# Designing an antibody against a DUF3558 domain-containing protein

The target, a DUF3558 domain-containing protein from Lentzea guizhouensis: MAALTACAGPPAAPAPTPTSTVTTTSPRIDVAHDLTDVDVCALLTAADVKGPFVRPPAPFAGPGTCEFRAPTGLRLGLVITQRSYDDAKPLVLNGSEQVIDGHSTWWATGSDGTMTHCDMVVALTADHVLEVRAEQYPMDVVRIGSQTRVQVQSVLSRLPRK

The starting antibody Fv, numbered sequentially along each chain: VH: EVQLVESGGGLVQPGGSLRLSCAASGYISFVDIIHWVRQAPGKGLEWIGGIALMLGYSIFSPKFKGRFTISADTSKNTAYLQMNSLRAEDTAVYYCARNFGFFAMGYWGQGTLVTVSS VL: DIQMTQSPSSLSASVGDRVTITCRASSSVDDDPVHWYQQKPGKAPKLLIYSDTYLYSGVPSRFSGSRSGTDFTLTISSLQPEDFATYYCQQDDPYYTFGQGTKVEIK

The two are predicted to dock like this:
Amino acid sequence: MAALTACAGPPAAPAPTPTSTVTTTSPRIDVAHDLTDVDVCALLTAADVKGPFVRPPAPFAGPGTCEFRAPTGLRLGLVITQRSYDDAKPLVLNGSEQVIDGHSTWWATGSDGTMTHCDMVVALTADHVLEVRAEQYPMDVVRIGSQTRVQVQSVLSRLPRK
Amino acid sequence: EVQLVESGGGLVQPGGSLRLSCAASGYISFVDIIHWVRQAPGKGLEWIGGIALMLGYSIFSPKFKGRFTISADTSKNTAYLQMNSLRAEDTAVYYCARNFGFFAMGYWGQGTLVTVSS
Amino acid sequence: DIQMTQSPSSLSASVGDRVTITCRASSSVDDDPVHWYQQKPGKAPKLLIYSDTYLYSGVPSRFSGSRSGTDFTLTISSLQPEDFATYYCQQDDPYYTFGQGTKVEIK
């Protein structure tokens, strides 16, 4: 407060009209990662998906993407994109905030009949996010969110540190 | 509810160009691909290519690489198929389709007819 | 370079018949799933079966899919009047190749 008297000092004359400065909170990013030359297909192992993999991890939509398939019926897609956290949040409909291992995460779960999904956007740098989609066949609405969180923890542990 | 609406079909002369649009409604995730599929009269379905709409990456059948391009405008949730140097054999109904989950085409538009003739 | 070969190309059947349509991939190297579509004249295709065996939402339980190696089968256990259509299989990776189609006609 005293160190921030510029907001209130000299003694706050009542503002003629309160000026609201909308402060966007920067995403929380506790670990600086080096994102150069990252192979997203190397960020999860068979153990992370309770595998073995049904097939080797491979791109689903061109370079920089990866899909992982587990015998449990899990299919999981990863990509690191050049977007700020705030710009990426609309990619997850009806999302909520959480923090995964010190990284702001915007996430939601949903269901499409016999399949459930979990979508996450994880802040990595000021202008890069990890985008995650997990799909589970058959449906598992109870566990898909916590399972995806654990998989994101594994991804974060394997990203190179600066 | 997911809906897809194609537009831009019509009659065009051989050697001409045409741009088709596919407007998607509803939520689009980063795994969603908008595909273009055509069907010549009395023939089967033929995949042309697709675009991961939110990533901007396009994938083509080897047959169509070079004459056709796919692009997107994410602000309008719209994919485009640009067709150049059109030939009579390009006469077909052109559908757009969108993934249900990874890879299956669960949502289809009604199609737009392209006729290439003199 | 995967090719998808459907058989038969057409068949005639009566209401109540069991119908089986086969699709064969040219290679068994990948475990890529196969999807099945129904198309009625003048209409867009509709997804029936995804990932070899799963029914899409709203598809009647008389439809089923199965896989054995590179052979994929769509079965209609008791054909109904609304099932007279053309059926397509499709392999989705890397080039989303469709089979040639199987027309199911009324006998």
């Amino acid at each position: 407060m005293a160190a921030l008297t510029a907001c209130a000092g000299p003694p706050a004359a009542p503002a003629p009209t309160p000026t609201s400065t909308v402060t966007t909170t920067s995403p929380r990013i506790d670990v600086a990662h080096d994102l150069t030359d990252v192979d997203v297909c190397a960020l999860l192992t068979a153990a992370d998906v309770k595998g073995p993999f049904v097939r080797p991890p491979a791109p689903f939509a061109g370079p920089g993407t990866c899909e992982f398939r587990a015998p449990t019926g899990l299919r999981l897609g990863l990509v690191i994109t050049q977007r700020s956290y705030d710009d990426a949040k609309p990619l997850v409909l009806n999302g909520s905030e959480q923090v995964i291992d010190g990284h702001s995460t915007w996430w939601a779960t949903g269901s499409d009949g016999t399949m459930t999904h979990c979508d996450m956007v994880v802040a990595l740098t000021a202008d890069h996010v990890l985008e995650v989609r997990a799909e589970q066949y058959p449906m598992d609405v109870v566990r898909i969110g916590s399972q995806t969180r654990v998989q994101v923890q594994s991804v974060l542990s394997r990203l190179p540190r600066k | 509810e997911v809906q897809l609406v194609e537009s831009g079909g019509g009659l065009v002369q051989p050697g001409g160009s045409l741009r088709l649009s596919c407007a998607a409604s509803g939520y689009i995730s980063f795994v969603d691909i908008i595909h273009w599929v055509r069907q010549a009269p009395g023939k089967g379905l033929e995949w042309i290519g697709g675009i991961a709409l939110m990533l901007g990456y396009s994938i083509f059948s080897p047959k169509f690489k070079g004459r056709f391009t796919i692009s997107a405008d994410t602000s309008k949730n719209t994919a485009y198929l640009q067709m150049n140097s059109l030939r009579a054999e390009d006469t077909a109904v052109y559908y757009c389709a969108r993934n249900f989950g990874f890879f299956a085409m669960g949502y289809w538009g009604q199609g737009t007819l392209v006729t290439v003739s003199s | 370079d995967i090719q998808m070969t459907q058989s038969p190309s057409s068949l005639s059947a009566s209401v109540g018949d069991r119908v089986t349509i086969t699709c064969r991939a040219s290679s068994s190297v990948d475990d890529d799933p196969v999807h099945w579509y129904q198309q009625k004249p003048g209409k867009a295709p509709k997804l029936l079966i995804y990932s070899d065996t799963y029914l899409y939402s709203g598809v009647p339980s008389r439809f089923s899919g199965s896989r054995s190696g590179t052979d994929f089968t769509l079965t209609i256990s008791s054909l109904q009047p609304e099932d007279f259509a053309t059926y397509y299989c499709q392999q989705d990776d890397p080039y989303y190749t469709f089979g040639q189609g199987t027309k199911v006609e009324i006998k």

Nothing here is measured; all structures and binding effects are computational predictions.

## Step 1

Does heavy Tyr57Asn + heavy Phe102Ile + light Tyr54Ile improve or worsen binding? The prediction is that it worsens it, so the start remains the running best.

Heavy Ile102 loses the phenyl ring's packing on target Phe60 and Gly77. Heavy Asn57 trades some packing on target Ala61 through Pro63 for backbone hydrogen bonds, while light Ile54 still meets target Tyr137. Lost aromatic surface may be the cost.

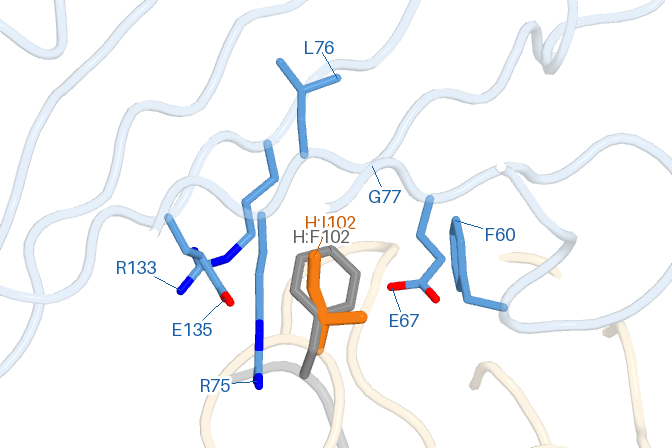
Heavy Phe102Ile near target Phe60 and Gly77, with the old side chain gray, the new one orange and the target's residues blue. Only one of the repeated predictions is pictured each time, with dashes for its possible hydrogen bonds; the description keeps to bonds found in a majority of the models.

## Step 2

Any binding penalty from heavy Val31Ile + light Asp31Ser + light Asp92Glu? None; the model predicts a gain, and all three carry forward.

Light Asp92 had no steady contact, but the longer glutamate forms salt bridges with target Arg69 and Arg75, a plausible source of the gain. Heavy Ile31 keeps valine's packing on target Phe60 and Arg133, and light Ser31 stays peripheral.

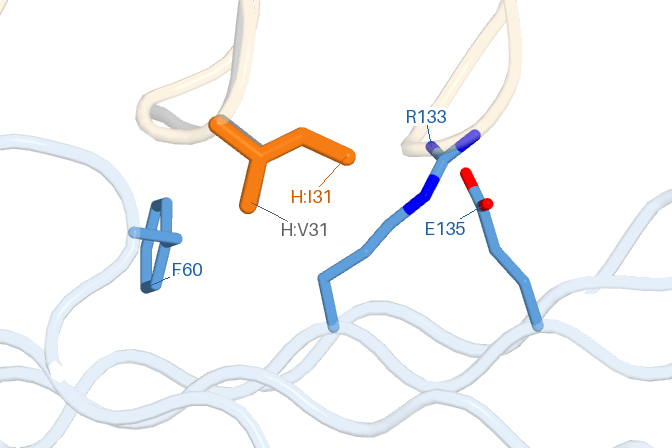
Heavy Val31Ile beside target Phe60 and Arg133.

## Step 3

How does heavy Ser29Asn + heavy Phe103Gly compare with the running best in affinity? It is predicted to outperform it, and becomes the new running best.

Heavy Asn29 hydrogen-bonds to target Asp119, where serine made no lasting contact. Heavy Gly103 gives up packing on target Arg75, so that ring appears dispensable.

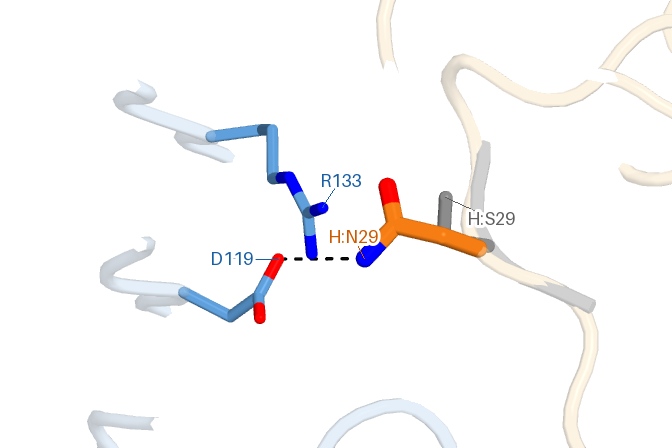
Heavy Ser29Asn near target Asp119 and Arg133.

## Step 4

Suppose heavy Tyr27Leu + light Asp32Tyr were introduced. What would happen to binding? It is predicted to weaken greatly, so neither is kept.

Heavy Leu27 cannot make tyrosine's hydrogen bond to the target Leu91 backbone, and loses target Leu93. Light Tyr32 still contacts target Arg55, but aspartate's salt bridges to it and target Arg69 disappear. Either loss could matter.

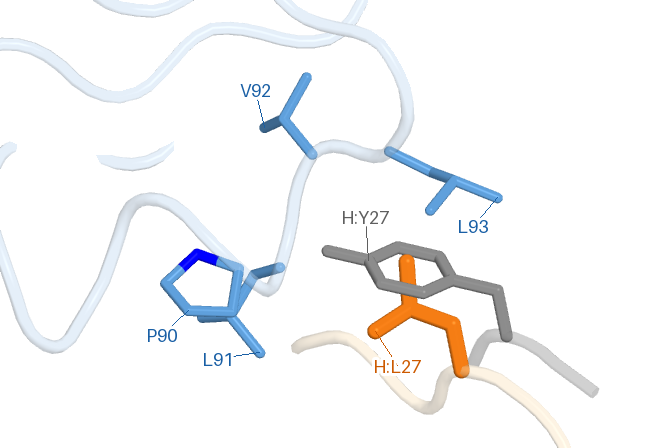
Heavy Tyr27Leu against target Pro90 through Leu93.

## Step 5

Will the target be bound less tightly after heavy Met54Leu + light Pro33Leu? No, about equally tightly in the model, and the running best stands.

Light Leu33 packs on target Arg75, which proline only grazed. Meanwhile heavy position 54 loses its backbone hydrogen bond to target Arg83, and light Asp32 its bridge to target Arg69. These changes may cancel.

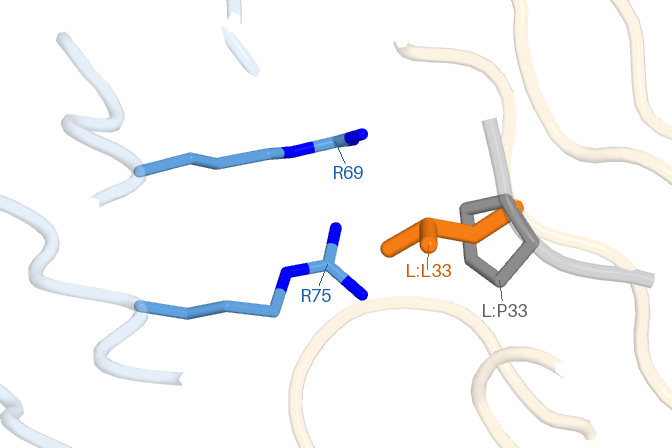
Light Pro33Leu beside target Arg69 and Arg75.

## Step 6

Does heavy Tyr27Glu + heavy Ala52Thr + light Glu92Tyr help or hurt? It hurts predicted binding badly and is discarded.

Heavy Glu27 loses target Leu91 and brings a negative charge near target Asp119, probably causing repulsion. Uncharged light Tyr92 forfeits the bridges to target Arg69 and Arg75. Heavy Thr52, like alanine, only brushes target Ala61.

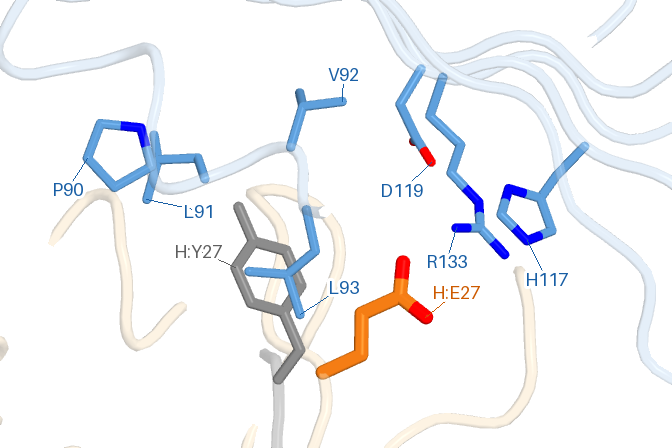
Heavy Tyr27Glu near target Leu91, Leu93 and Asp119.

## Step 7

Is there a binding cost to heavy Leu55Phe + light Ser31Met + light Asp93Glu? Yes, a large predicted one, so the running best stays.

Heavy Phe55 packs more fully on target Thr65, Val79 and Thr81, light Glu93 keeps the bridge to target Arg55, and light Met31 makes no steady contact. Hydrogen bonds to target Asp119 and Arg83 vanish elsewhere, but the contacts do not explain so large a drop.

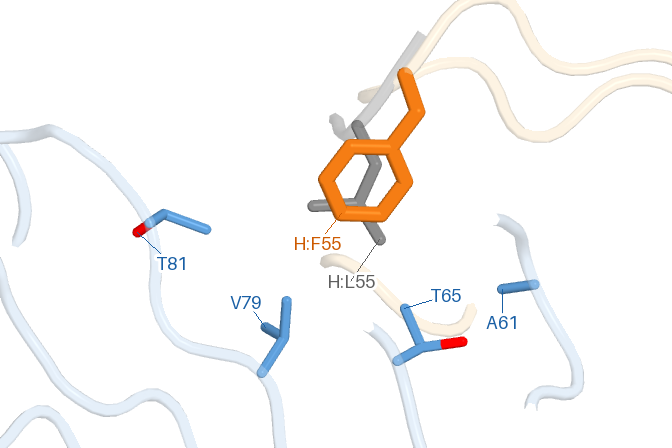
Heavy Leu55Phe beside target Thr65, Val79 and Thr81.

## Step 8

Where does heavy Asn29Ser + heavy Met54Phe + light Ser31Asp stand against the running best? Its predicted affinity is a close match, and it is not adopted.

Heavy Ser29 drops the bond to target Asp119, while heavy Phe54 adds packing on target Leu91. Light Asp31 gains contact with target Val54 and Arg69 as light Asp32 loses its bridge to the latter. The exchanges seem to balance.

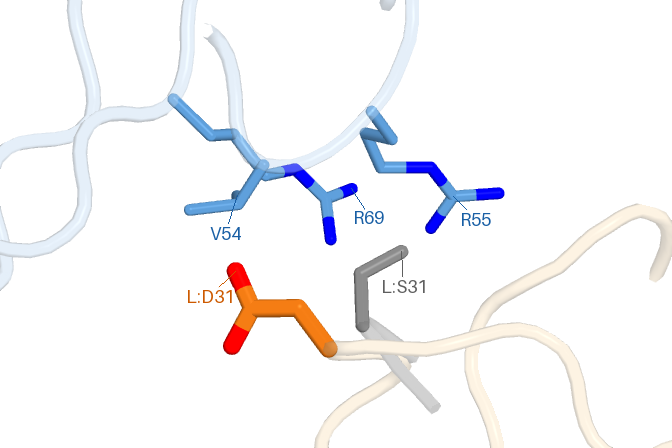
Light Ser31Asp near target Val54, Arg55 and Arg69.

## Step 9

What would heavy Phe30Trp + heavy Ala52Met do to binding? Little change is predicted, leaving the running best in place.

Heavy Trp30 still lies on the target's strands, gaining Thr65 and Leu78 but losing Phe60 and Val132. Heavy Met52 now reaches target Phe60, perhaps compensating.

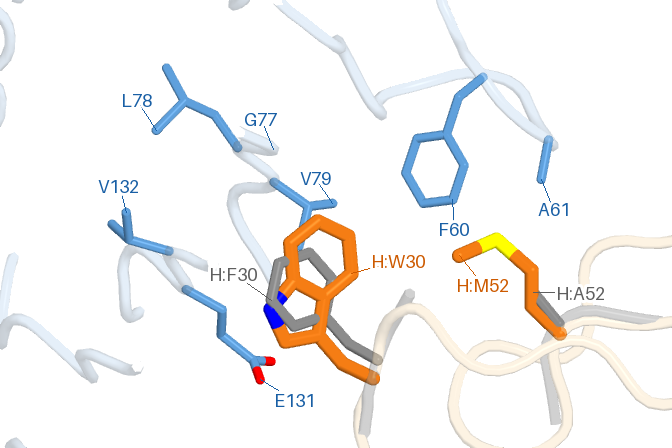
Heavy Phe30Trp + heavy Ala52Met around target Phe60, Ala61 and Val79.

## Step 10

Does the grip loosen after heavy Tyr27Met + light Tyr54Phe? Yes, the model predicts looser binding, and the pair is dropped.

Heavy Met27 packs on target Pro90, Leu91 and Leu93 but lacks tyrosine's hydrogen bond, while light Phe54 keeps target Tyr137. Hydrophobic contact alone may be insufficient at heavy position 27.

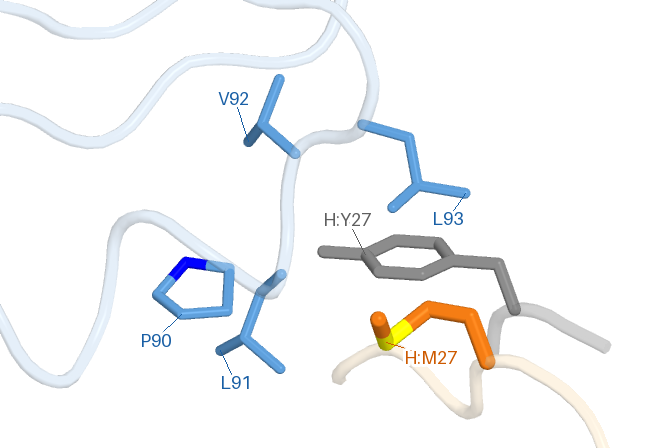
Heavy Tyr27Met against target Pro90, Leu91 and Leu93.

## Step 11

Is binding better or worse with heavy Phe102Met + light Asp32Tyr + light Tyr50Ser? Far worse, by prediction, so none is retained.

Heavy Met102 keeps its backbone hydrogen bonds but loses target Glu67, Gly77 and Arg133. Light Tyr32 again sacrifices salt bridges. In the framework, light Ser50 loses tyrosine's hydrogen bond to target Thr114 and most contact with target Tyr137. The damage may be shared.

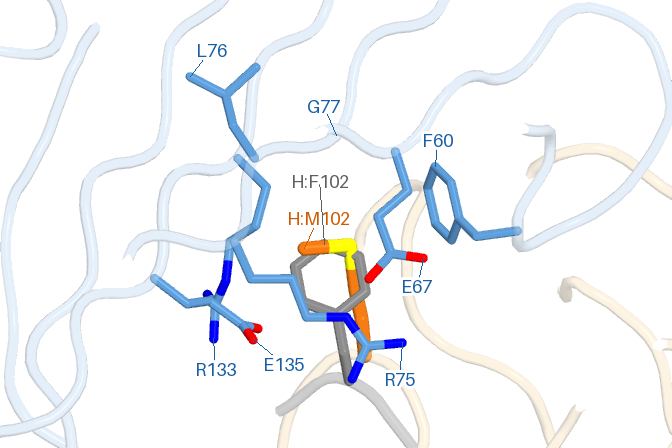
Heavy Phe102Met among target Phe60, Glu67, Arg75 and Glu135.

## Step 12

Any penalty for heavy Phe30Tyr + light Ser31Asn + light Tyr54Glu? Yes, a severe one in predicted binding, and the variant is set aside.

The model cannot place it reliably, so its contacts are unknown. A hydroxyl might fit poorly where heavy Phe30 packed, or glutamate might suit target Tyr137 badly, but both are guesses.

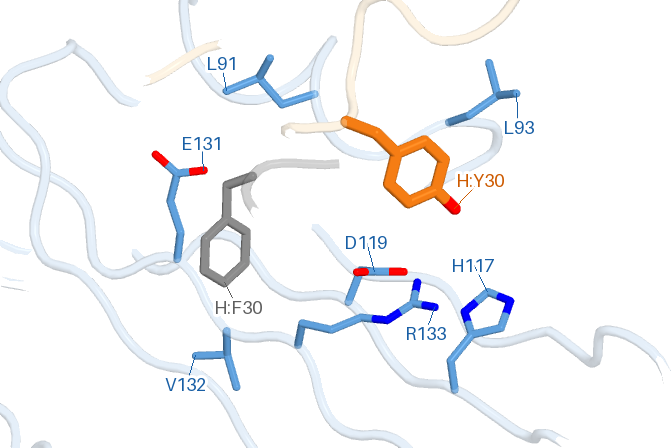
Heavy Phe30Tyr, laid onto the earlier design's pose, near target Glu131, Val132 and Arg133.

## Step 13

How does heavy Asp32Thr + heavy Met54Leu + light Val29Asp measure up? It beats the running best in predicted affinity and takes its place.

Neither heavy position 32 nor light position 29 steadily touches the target, before or after. Heavy Leu54 just skims target Leu91, and the hydrogen bonds to target Arg83 and Asp119 disappear. The contacts leave this gain unexplained.

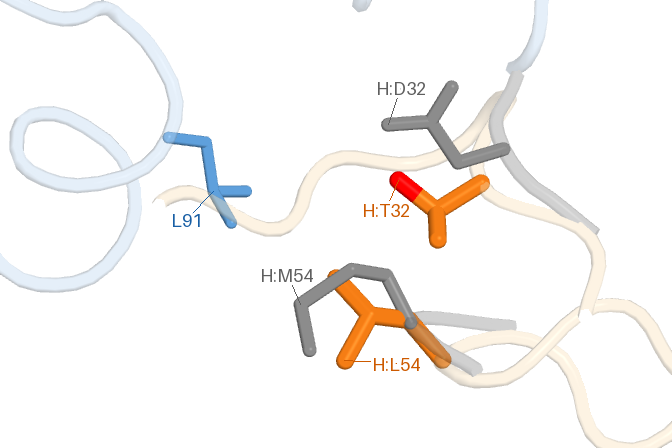
Heavy Met54Leu + heavy Asp32Thr, with target Leu91.

## Step 14

Suppose we make heavy Tyr27Met + heavy Phe30Asp + light Ser51Gly. What follows? Binding is expected to weaken sharply, so the running best holds.

Heavy Asp30 gains a salt bridge to target Arg83, but abandons much of phenylalanine's packing and sits near the like charge of target Glu131, probably a poor trade. Heavy Met27 again lacks the hydrogen bond. Light position 51 remains out of steady contact.

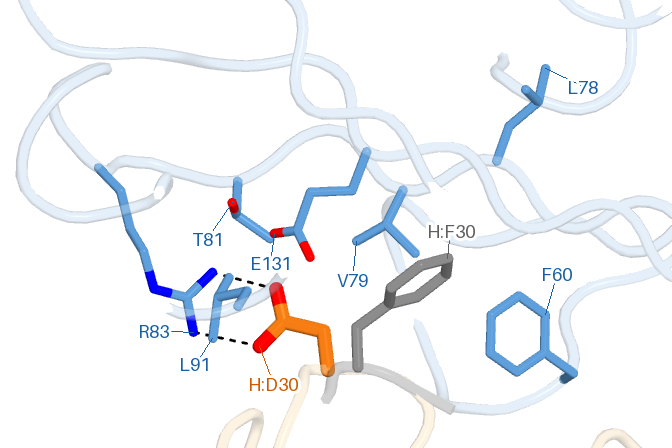
Heavy Phe30Asp near target Val79, Arg83 and Glu131.

## Step 15

Is the target held less tightly after heavy Gly101Ala + heavy Phe102Pro + light Tyr54Leu? Yes, much less tightly in the prediction, and all three are dropped.

No dependable pose emerges. Proline removes heavy Phe102's broadly packed ring and the backbone NH, and may reshape CDR-H3, though the other replacements could contribute.

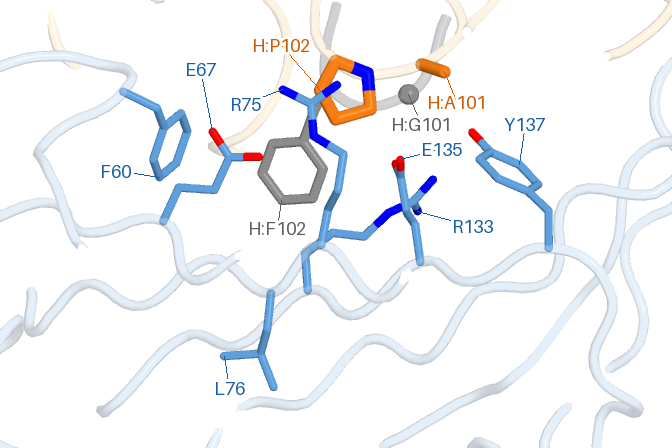
Heavy Phe102Pro + heavy Gly101Ala, laid onto the earlier design's pose, near target Phe60, Arg75 and Glu135.

## Step 16

Does heavy Gly101Thr + light Tyr54Met + light Ser57Lys strengthen or weaken binding? Neither; the prediction looks neutral, and the running best is unchanged.

Light Met54 preserves packing on target Tyr137, suggesting that a ring is optional there. Heavy Thr101 only brushes target Met115 and Glu135, as light Lys57 does target Asp112.

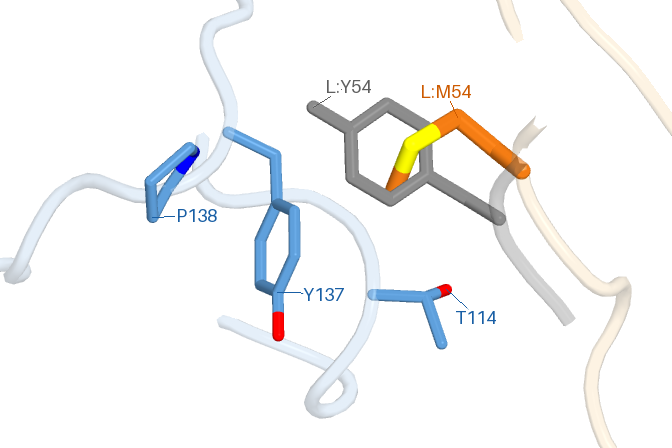
Light Tyr54Met beside target Tyr137.

## What this target wants

The overall best combines steps 2, 3 and 13, and is predicted to bind far better than the start, with a confidently modelled interface: VH: EVQLVESGGGLVQPGGSLRLSCAASGYINFITIIHWVRQAPGKGLEWIGGIALLLGYSIFSPKFKGRFTISADTSKNTAYLQMNSLRAEDTAVYYCARNFGFGAMGYWGQGTLVTVSS VL: DIQMTQSPSSLSASVGDRVTITCRASSSDDSDPVHWYQQKPGKAPKLLIYSDTYLYSGVPSRFSGSRSGTDFTLTISSLQPEDFATYYCQQEDPYYTFGQGTKVEIK

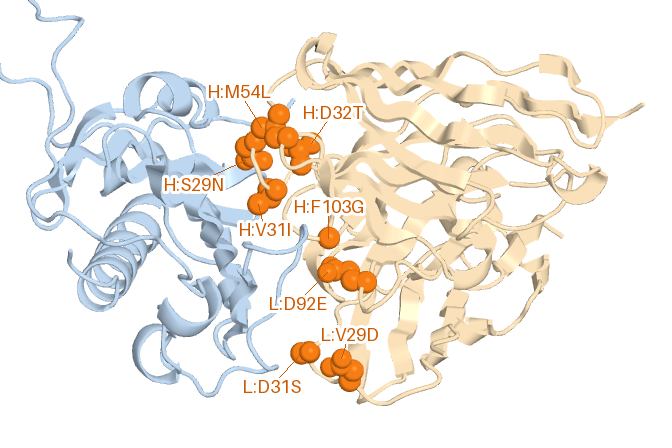
The final complex, with the target pale blue, the binder pale orange and side chains differing from the start as orange spheres.

Replacements always come in groups here, so lessons about single positions are inferences.

The predictions favor an aromatic core. Heavy Phe30 and Phe102 cover target Phe60 and the neighboring strands, with tryptophan tolerated at heavy 30 alongside heavy Met52. Heavy Tyr27 both packs on target Leu91 through Leu93 and hydrogen-bonds to the Leu91 backbone. Heavy Ile31, Tyr57 and Phe100 add packing, light Tyr50 engages target Thr114 and Met115, and light Tyr54 or Met54 covers target Tyr137.

They also favor acids facing the target's arginines: light Glu92 for Arg69 and Arg75, and light Asp93 for Arg55.

They argue against replacing heavy Tyr27 or Phe102, swapping light Asp32 or Glu92 for tyrosine, and placing acids near target Asp119 or Glu131.